# Editing a nanobody against a WbqC family protein

The starting design is a 120-residue nanobody set against a bacterial WbqC family protein.

Target sequence: MKIAIMQPYIFPYIGYFQLINAADIFVIYDDVNYIKQGWINRNYILANGKRQLITLELKGASSFKLINEITLGRNRKKLIKTIFQAYTKAPYFSEVFPLIEKILDFKNENLAAYITNSLENIIDFLDIRTDLVVSSRIEKSKDLKAQARVLDICRSLKGDAYINLTRGAALYSKDEFNKHSIKLYIIKKKDIAYKQFRNEYIHDLSIIDVLMFNPKDEIKKMLNAYELTE

Starting nanobody: QVQLVESGGGLVQAGGSLRLSCAASGSISVFNLMGWYRQAPGKQREVVATSAIGREPEYADSVKGRFTISRDNDKNTVDLQMNNLKPEDTADYYCRAVTADRFYGQSDYWGQGTQVTVSS

In silico complex, binder last:
Amino acid sequence: MKIAIMQPYIFPYIGYFQLINAADIFVIYDDVNYIKQGWINRNYILANGKRQLITLELKGASSFKLINEITLGRNRKKLIKTIFQAYTKAPYFSEVFPLIEKILDFKNENLAAYITNSLENIIDFLDIRTDLVVSSRIEKSKDLKAQARVLDICRSLKGDAYINLTRGAALYSKDEFNKHSIKLYIIKKKDIAYKQFRNEYIHDLSIIDVLMFNPKDEIKKMLNAYELTE
Amino acid sequence: QVQLVESGGGLVQAGGSLRLSCAASGSISVFNLMGWYRQAPGKQREVVATSAIGREPEYADSVKGRFTISRDNDKNTVDLQMNNLKPEDTADYYCRAVTADRFYGQSDYWGQGTQVTVSS
Repeated sequence: MKIAIMQPYIFPYIGYFQLINAADIFVIYDDVNYIKQGWINRNYILANGKRQLITLELKGASSFKLINEITLGRNRKKLIKTIFQAYTKAPYFSEVFPLIEKILDFKNENLAAYITNSLENIIDFLDIRTDLVVSSRIEKSKDLKAQARVLDICRSLKGDAYINLTRGAALYSKDEFNKHSIKLYIIKKKDIAYKQFRNEYIHDLSIIDVLMFNPKDEIKKMLNAYELTE
Repeated sequence: QVQLVESGGGLVQAGGSLRLSCAASGSISVFNLMGWYRQAPGKQREVVATSAIGREPEYADSVKGRFTISRDNDKNTVDLQMNNLKPEDTADYYCRAVTADRFYGQSDYWGQGTQVTVSS
């Protein structure tokens, strides 16, 4: 059983979904501290031939709070309009925009729950069968940090492999994972390119861009365009 | 690769001061957050002070007005000035640095810690 653990990211890039697809269980890491100026609530989309930052507004965010203690602000209607304007002429807009609206119209003020719902909707759309679980609902020792906490989560879920996007030899010891009978893998995205509007290709944008410009069957191929290394 | 090295801990009398320093080695020029945590014997590790890029420092209520966090991005250091120390400030103090990457997620780096003992 392969485990992956990652902070919840709003509309993340395709590699995030490659990580979900590669795992049997994906753990949404909602019980770690929120980091200001990070990517939990921000990403880039395509607008006017270049990347444009979009931000999910938060209320009272602090690095002293856990991600699951953060409350949403009030810009969701503005985000819907921004995405509409950016992608209204994209080839798959009619199919994809209702999904984006459903996600952004979700009635929950909790940041972690809101992003969890967004991820659930996108993986359902992409026919990804991975189980999403929420870290705060997993039995684990509260004293453990970093690698030890990851190992404890894997033990609780009966995982025998862990997959991470990080180049984590400095963060994670393969030997320590092996002592717990867990194989440590690093996932690496292969190059992906596709036609956008008339612009030169801008790589590694939000999943929104991938959805808007590609048919579902091509995206499913992209979900497997990675390597696992030990 | 990033390594964090703390210094400046020690034994101090109540009412005294200490300055903790944390130096980050490596080629990373931008940490989204640097901060100090502490762990007293038998207790959970708790956040003391944080400095996020482009934001005002944040402090635990128990240290506000006594502790000051400062960052030097040119030297890749984060310091904690601790004034008017109390016995309840006795703990191991840990430096933390975080990178937030759009592709690789968040990477947490922790120092090995430095002991602060405040005698009454």

Numbering runs sequentially along each chain, without an antibody scheme. All structures and binding outcomes here are computational estimates, and none has been measured.

The nanobody sits mostly on target loops. Its CDR3 reaches target Gln7, Tyr9, Tyr13, Trp39, Leu165 and Asp204, while CDR2 meets Lys36 and the stretch from Ser62 to Phe64. CDR1 rests on target Ile35. Each variant edits the best nanobody so far, called the parent.

## Tyrosine 104 to glycine, glutamine 106 to arginine

Q: In CDR3, Tyr104 lies against target Leu165, and Gln106 against target Gln7 and Ile35. Is predicted binding worse or better with these edits?

A: Better, and this becomes the parent. Gly104 only grazes the target. Arg106 keeps the old contacts, adds target Val32, and hydrogen-bonds to Gln7 and the Asn33 backbone. Its long, polar side chain may suit this loop, though the edits share the credit.

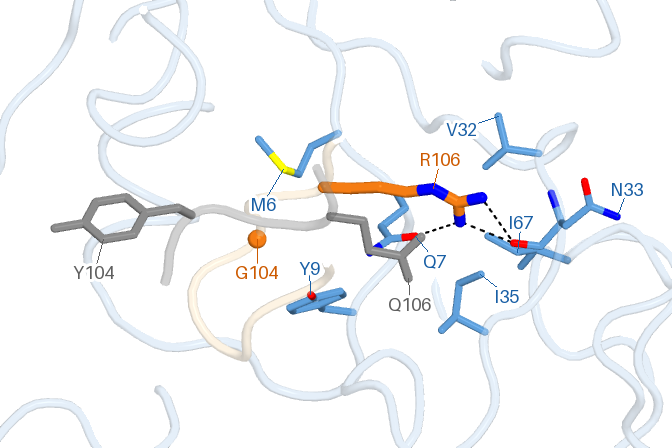
Tyrosine 104 to glycine and glutamine 106 to arginine near target Gln7, Asn33 and Ile35, with old side chains gray, new ones orange and target residues blue. Dashes in these pictures mark polar contacts in a single prediction; the description keeps to bonds found in a majority of the models.

## Glycine 105 to phenylalanine

Q: Gly105 in CDR3 brushes target Met6, Tyr9 and Leu165. Would dropping this variant mean missing a better predicted binder?

A: No, it is predicted to bind about the same, so the parent stays. The ring settles against target Arg167, Gly168 and Leu171, but added contact brings no evident gain.

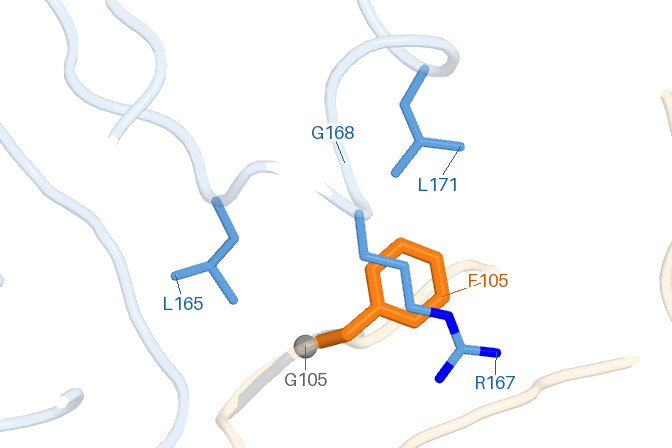
Glycine 105 to phenylalanine beside target Arg167, Gly168 and Leu171.

## Isoleucine 28 to proline, arginine 55 to alanine, glycine 105 to phenylalanine

Q: Ile28 in CDR1 has no lasting target contact, Arg55 in CDR2 meets target Lys36 and Gln37, and Gly105 skims the surface. True or false: these edits cost predicted binding.

A: False; it gains, and all three carry forward. Pro28 stays off the target, Ala55 retains Lys36, and Phe105 sits as in the previous variant. Since Phe105 alone was neutral, the other edits probably contribute, perhaps by stiffening CDR1 or removing a positive charge beside target Lys36.

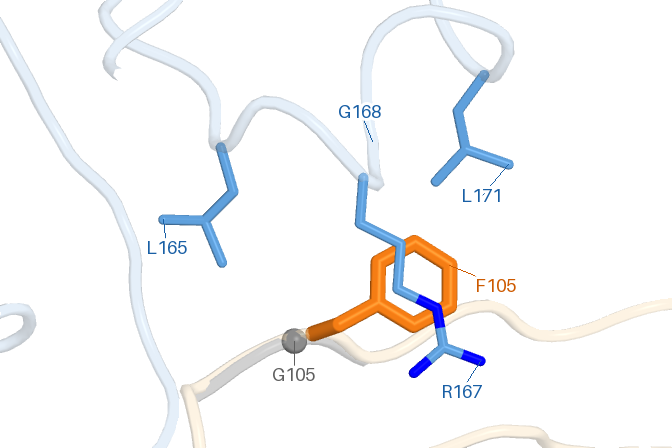
Glycine 105 to phenylalanine among target Leu165, Arg167 and Leu171.

## Leucine 33 to glycine, alanine 52 to leucine

Q: Leu33 in CDR1 touches target Ser63, and Ala52 in CDR2 touches target Lys36. Is modelled binding worse or better?

A: Far worse, so the parent stands. Gly33 loses contact, while Leu52 reaches both target residues. Glycine may leave a gap, or leucine may crowd its site.

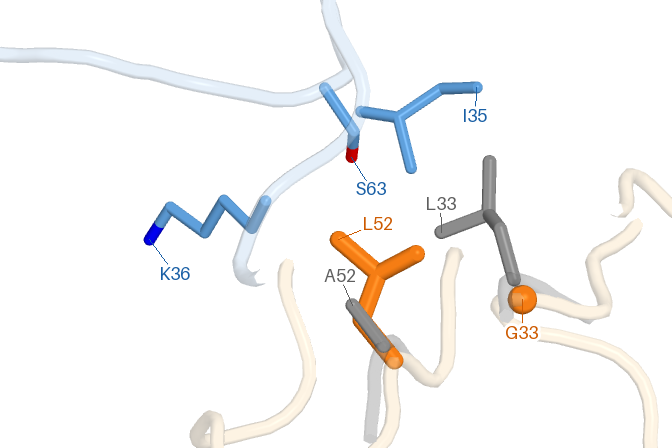
Leucine 33 to glycine and alanine 52 to leucine near target Lys36 and Ser63.

## Tyrosine 59 to isoleucine, phenylalanine 103 to tyrosine

Q: Tyr59 in CDR2 grazes target Phe64, and Phe103 in CDR3 rests on target Tyr13 and Asp204. Would skipping this variant forfeit a predicted improvement?

A: No, it comes out about level and is not adopted. Both positions keep their contacts, suggesting that 59 is peripheral and 103 has room for a hydroxyl.

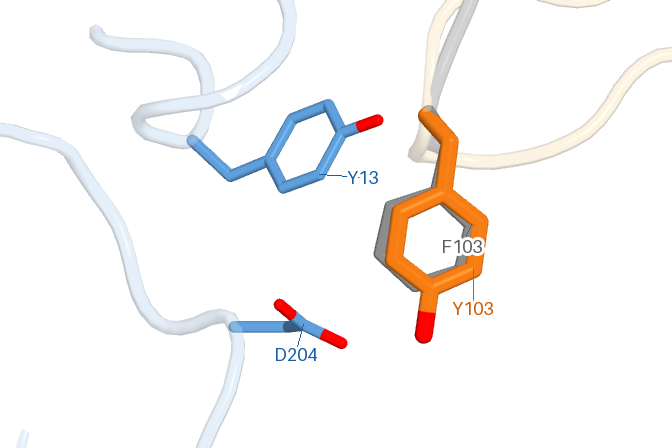
Phenylalanine 103 to tyrosine beside target Tyr13 and Asp204.

## Phenylalanine 105 to tyrosine, arginine 106 to glycine

Q: Phe105 covers target Arg167, Gly168 and Leu171, while Arg106 bonds to target Gln7 and Asn33. True or false: these edits cost predicted binding.

A: True, a great deal, and the parent remains. Tyr105 shifts to target Leu165 and Arg167, and Gly106 merely brushes Leu171. Losing arginine's hydrogen bonds and packing is a plausible cause, though not isolated here.

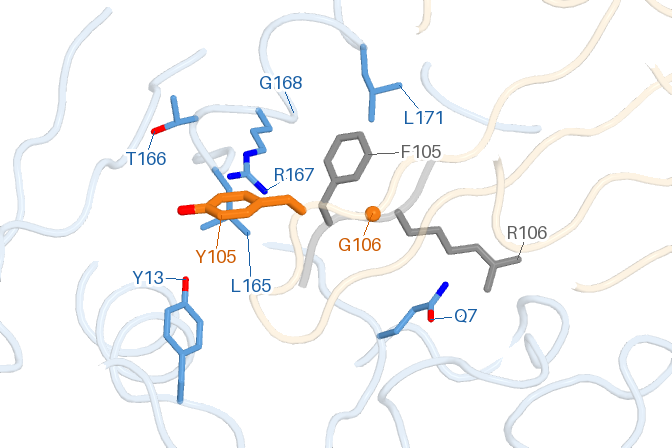
Phenylalanine 105 to tyrosine and arginine 106 to glycine near target Gln7, Leu165 and Arg167.

## Arginine 96 to lysine

Q: Arg96, at the base of CDR3, hydrogen-bonds to target Asn33. Is predicted binding worse or better with lysine?

A: Better, making this the new parent. Lys96 keeps both the positive charge and the hydrogen bond, so its contacts do not explain the gain.

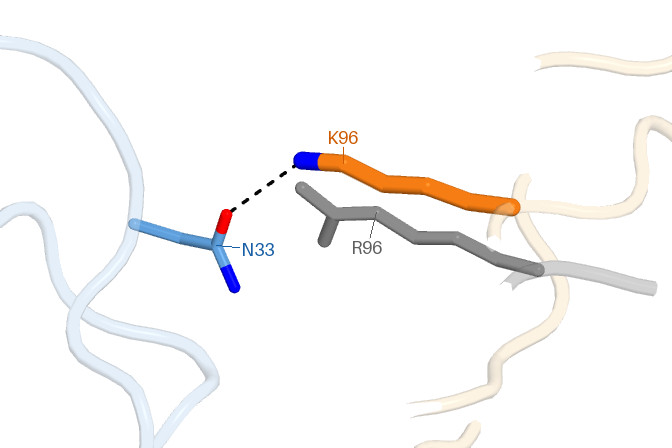
Arginine 96 to lysine beside target Asn33.

## Phenylalanine 103 to isoleucine, arginine 106 to phenylalanine, serine 107 to histidine

Q: In CDR3, Phe103 meets target Tyr13 and Asp204, Arg106 bonds to Gln7 and Asn33, and Ser107 touches Leu171. Would discarding this variant lose a better predicted binder?

A: No, drop it; predicted binding falls sharply. Ile103 trades target Asp204 for Leu165, and His107 bonds to target Tyr172. Phe106 still packs against the target, but its ring cannot replace arginine's hydrogen bonds, which may explain part of the decline.

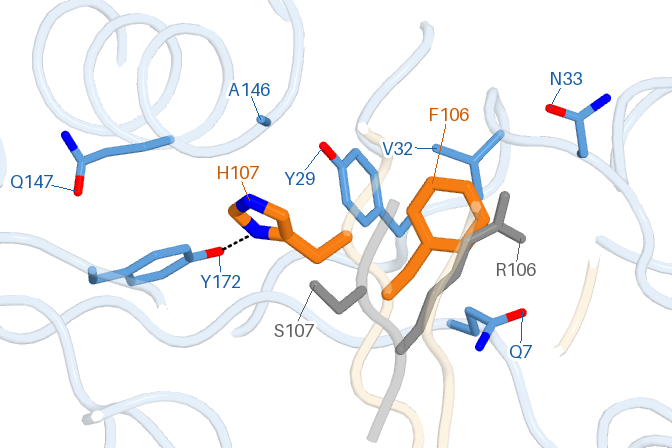
Arginine 106 to phenylalanine and serine 107 to histidine near target Gln7, Asn33 and Tyr172.

## Arginine 102 to asparagine

Q: Arg102 in CDR3 lies along target Trp39 and Tyr44 and bonds to the Asp204 backbone, close to the like-charged target Arg51. True or false: asparagine costs predicted binding.

A: True, and the parent stays. Asn102 keeps target Trp39 and bonds through its backbone to Tyr9, but loses Tyr44 and Asp204. Arginine's reach apparently outweighs any repulsion.

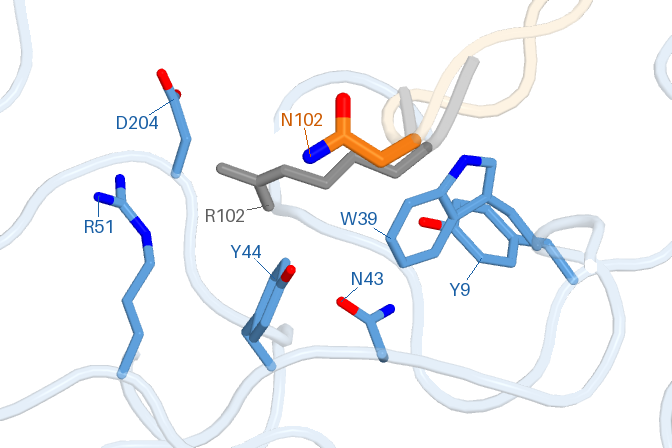
Arginine 102 to asparagine near target Trp39, Tyr44, Arg51 and Asp204.

## Aspartate 101 to serine, phenylalanine 103 to arginine, phenylalanine 105 to lysine

Q: Asp101 in CDR3 forms a salt bridge with target Arg167 and a backbone bond to Tyr9. The phenylalanines rest on target Tyr13 and Arg167, among others. Is modelled binding worse or better?

A: Far worse; nothing carries forward. Ser101 loses the salt bridge, Arg103 bonds to target Tyr13 but leaves Asp204, and Lys105 turns to target Asn164. The added positive charge may be unwelcome near target Arg167.

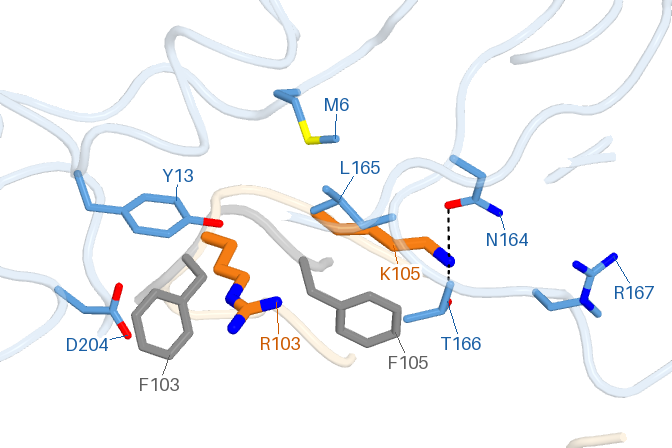
Phenylalanine 103 to arginine and phenylalanine 105 to lysine near target Tyr13, Asn164 and Arg167.

## Leucine 33 to proline, tyrosine 109 to tryptophan

Q: Leu33 spans target Ile35 and Ser63, and Tyr109 in CDR3 leans on target Leu171. Would omitting this variant miss a predicted gain?

A: No, leave it out; predicted binding declines. Trp109 keeps its contact, while Pro33 retains only target Ile35. Binder Asp101 and Phe105 also lose target Arg167, hinting that CDR3 has shifted.

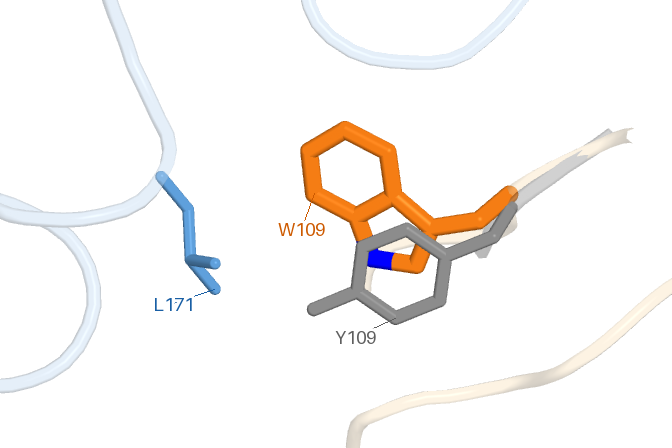
Tyrosine 109 to tryptophan beside target Leu171.

## Arginine 106 to methionine

Q: Arg106 bonds to target Gln7 and Asn33 and packs against Val32 and Ile35. True or false: methionine costs predicted binding.

A: True, heavily, so arginine stays. Met106 touches target Gln7, Tyr29 and Val32, but loses Ile35 and the hydrogen bonds. This lone edit suggests that a long, flexible side chain is not enough without arginine's charged, hydrogen-donating tip.

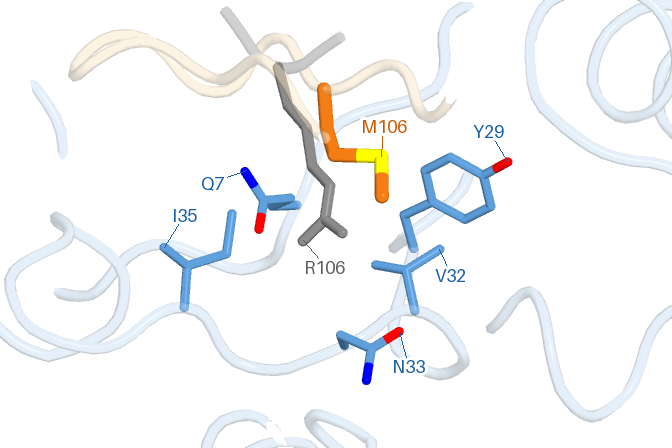
Arginine 106 to methionine near target Gln7, Tyr29, Val32 and Asn33.

## Leucine 33 to asparagine, aspartate 101 to serine, phenylalanine 103 to leucine

Q: Leu33 touches target Ile35 and Ser63, Asp101 pairs with Arg167, and Phe103 meets Tyr13 and Asp204. Is predicted binding worse or better?

A: Far worse, and the parent holds. Leu103 keeps its partners, but Asn33 of the binder loses target Ser63, and Ser101 only grazes target Trp39. Binder Lys96 and Arg106 each give up a bond to target Asn33. The polar losses may add up.

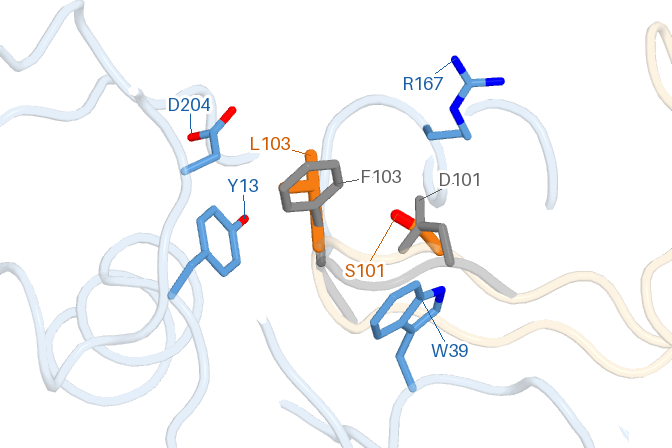
Aspartate 101 to serine and phenylalanine 103 to leucine near target Tyr13, Trp39 and Arg167.

## Tyrosine 109 to asparagine

Q: Tyr109 rests on target Leu171. Would setting this variant aside mean missing a better predicted binder?

A: No, predicted binding is about the same, and the parent is kept. Asn109 makes no lasting target contact, so the ring's packing seems dispensable.

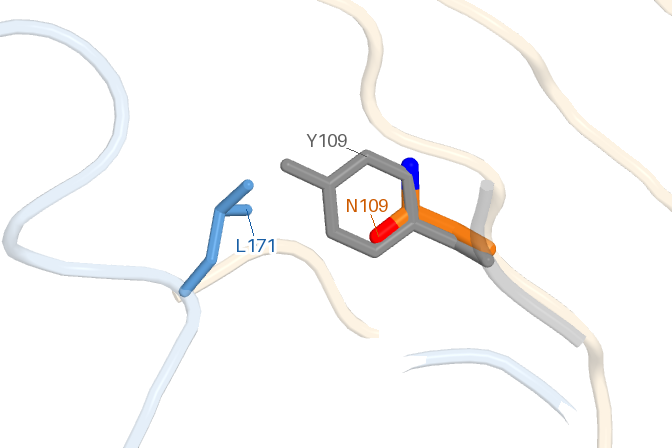
Tyrosine 109 to asparagine near target Leu171.

## Arginine 102 to serine, serine 107 to tyrosine, tyrosine 109 to valine

Q: Arg102 reaches target Trp39, Tyr44 and Asp204, while Ser107 and Tyr109 touch target Leu171. True or false: these edits cost predicted binding.

A: True, so they are not kept. Ser102 retains only target Trp39, Tyr107 engages target Leu171 and Tyr172, and Val109 loses contact. Given the earlier single edits at 102 and 109, shortening Arg102 is the likelier cause, though Tyr107 is untested alone.

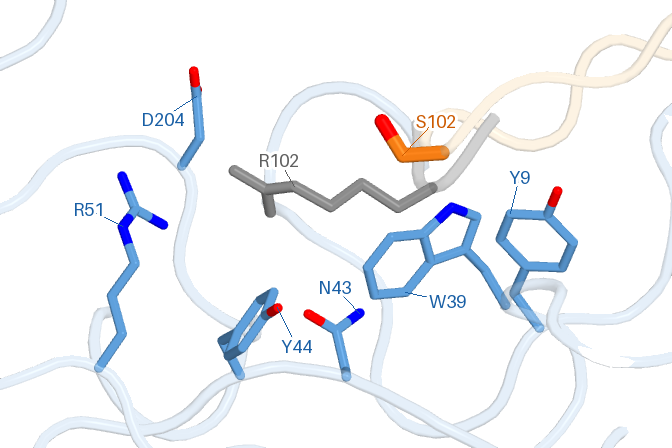
Arginine 102 to serine near target Trp39, Tyr44 and Asp204.

## Asparagine 32 to tyrosine, aspartate 101 to tyrosine, phenylalanine 105 to threonine

Q: Asn32 in CDR1 skims target Ile35, while Asp101 and Phe105 both engage target Arg167. Is modelled binding worse or better?

A: Far worse, leaving the parent in place. Tyr32 bonds to the backbone of target Gln37 and Gly38, and Thr105 to target Asn164, Leu165 and Thr166. Yet neither Tyr101 nor Thr105 holds target Arg167, a loss the new bonds may fail to offset.

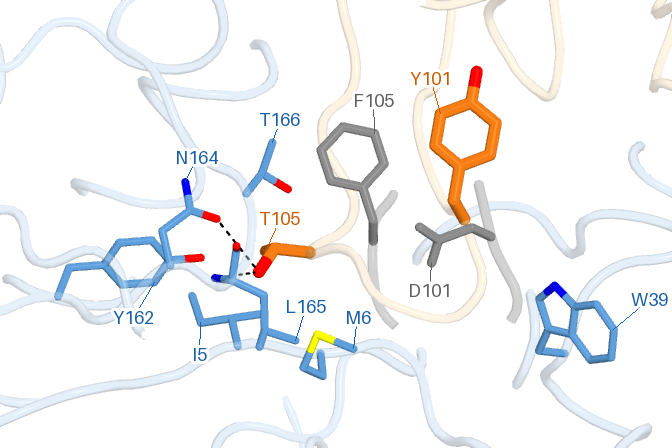
Aspartate 101 to tyrosine and phenylalanine 105 to threonine near target Trp39, Asn164 and Thr166.

## Glutamate 58 to arginine, arginine 106 to isoleucine

Q: Glu58 in CDR2 bonds to target Ser62 and the Ser63 backbone, and Arg106 to target Gln7 and Asn33. Would dropping this variant sacrifice a predicted improvement?

A: No, it is predicted to be far worse. It has no reliable modelled placement, so its contacts are unknown. Reversing the charge at 58 and removing the polar tip at 106 could each disrupt an anchor.

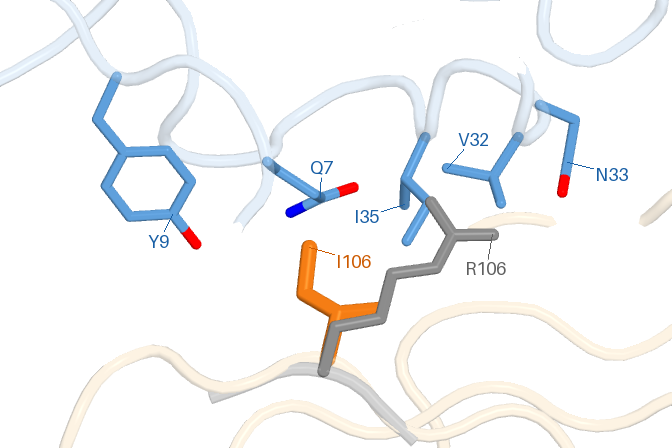
Arginine 106 to isoleucine, overlaid on the parent's pose, near target Gln7, Asn33 and Ile35.

## What the predictions favor

The best design is the parent that gained Lys96, and it also carries Pro28, Ala55, Gly104, Phe105 and Arg106. Its predicted binding is far better than the starting design's, with a confidently modelled interface.

Final nanobody: QVQLVESGGGLVQAGGSLRLSCAASGSPSVFNLMGWYRQAPGKQREVVATSAIGAEPEYADSVKGRFTISRDNDKNTVDLQMNNLKPEDTADYYCKAVTADRFGFRSDYWGQGTQVTVSS

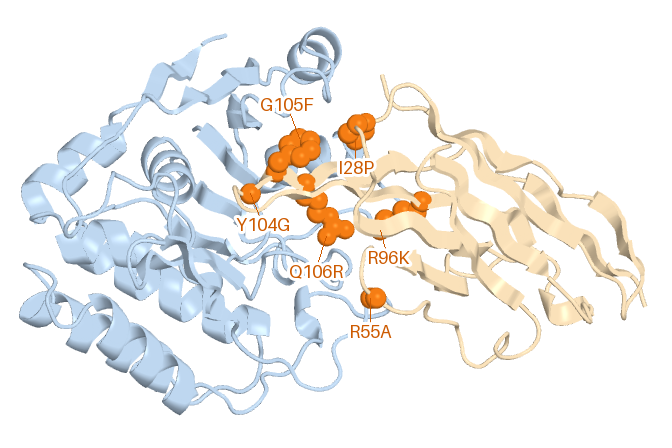
The final complex, with the target pale blue, the binder pale orange and side chains that differ from the start as orange spheres.

CDR3 carries most of the interface. The predictions most clearly favor arginine at binder position 106, bonding to target Gln7 and Asn33, and arginine at 102, reaching across target Trp39 and Tyr44 to Asp204. At 96, they prefer lysine to arginine.

Combined edits give weaker support for aspartate at 101 opposite target Arg167, an aromatic ring at 103 against Tyr13, and leucine at 33 between Ile35 and Ser63. Binder Glu58 holds the target's Ser62 loop, though it is never edited alone. Phe105 fits beside target Arg167 but brings no gain by itself, and positions 59 and 109 appear tolerant.

The predictions argue against nonpolar residues at 106, short ones at 102, and combinations that give up the salt bridge to target Arg167, even when they add contacts elsewhere.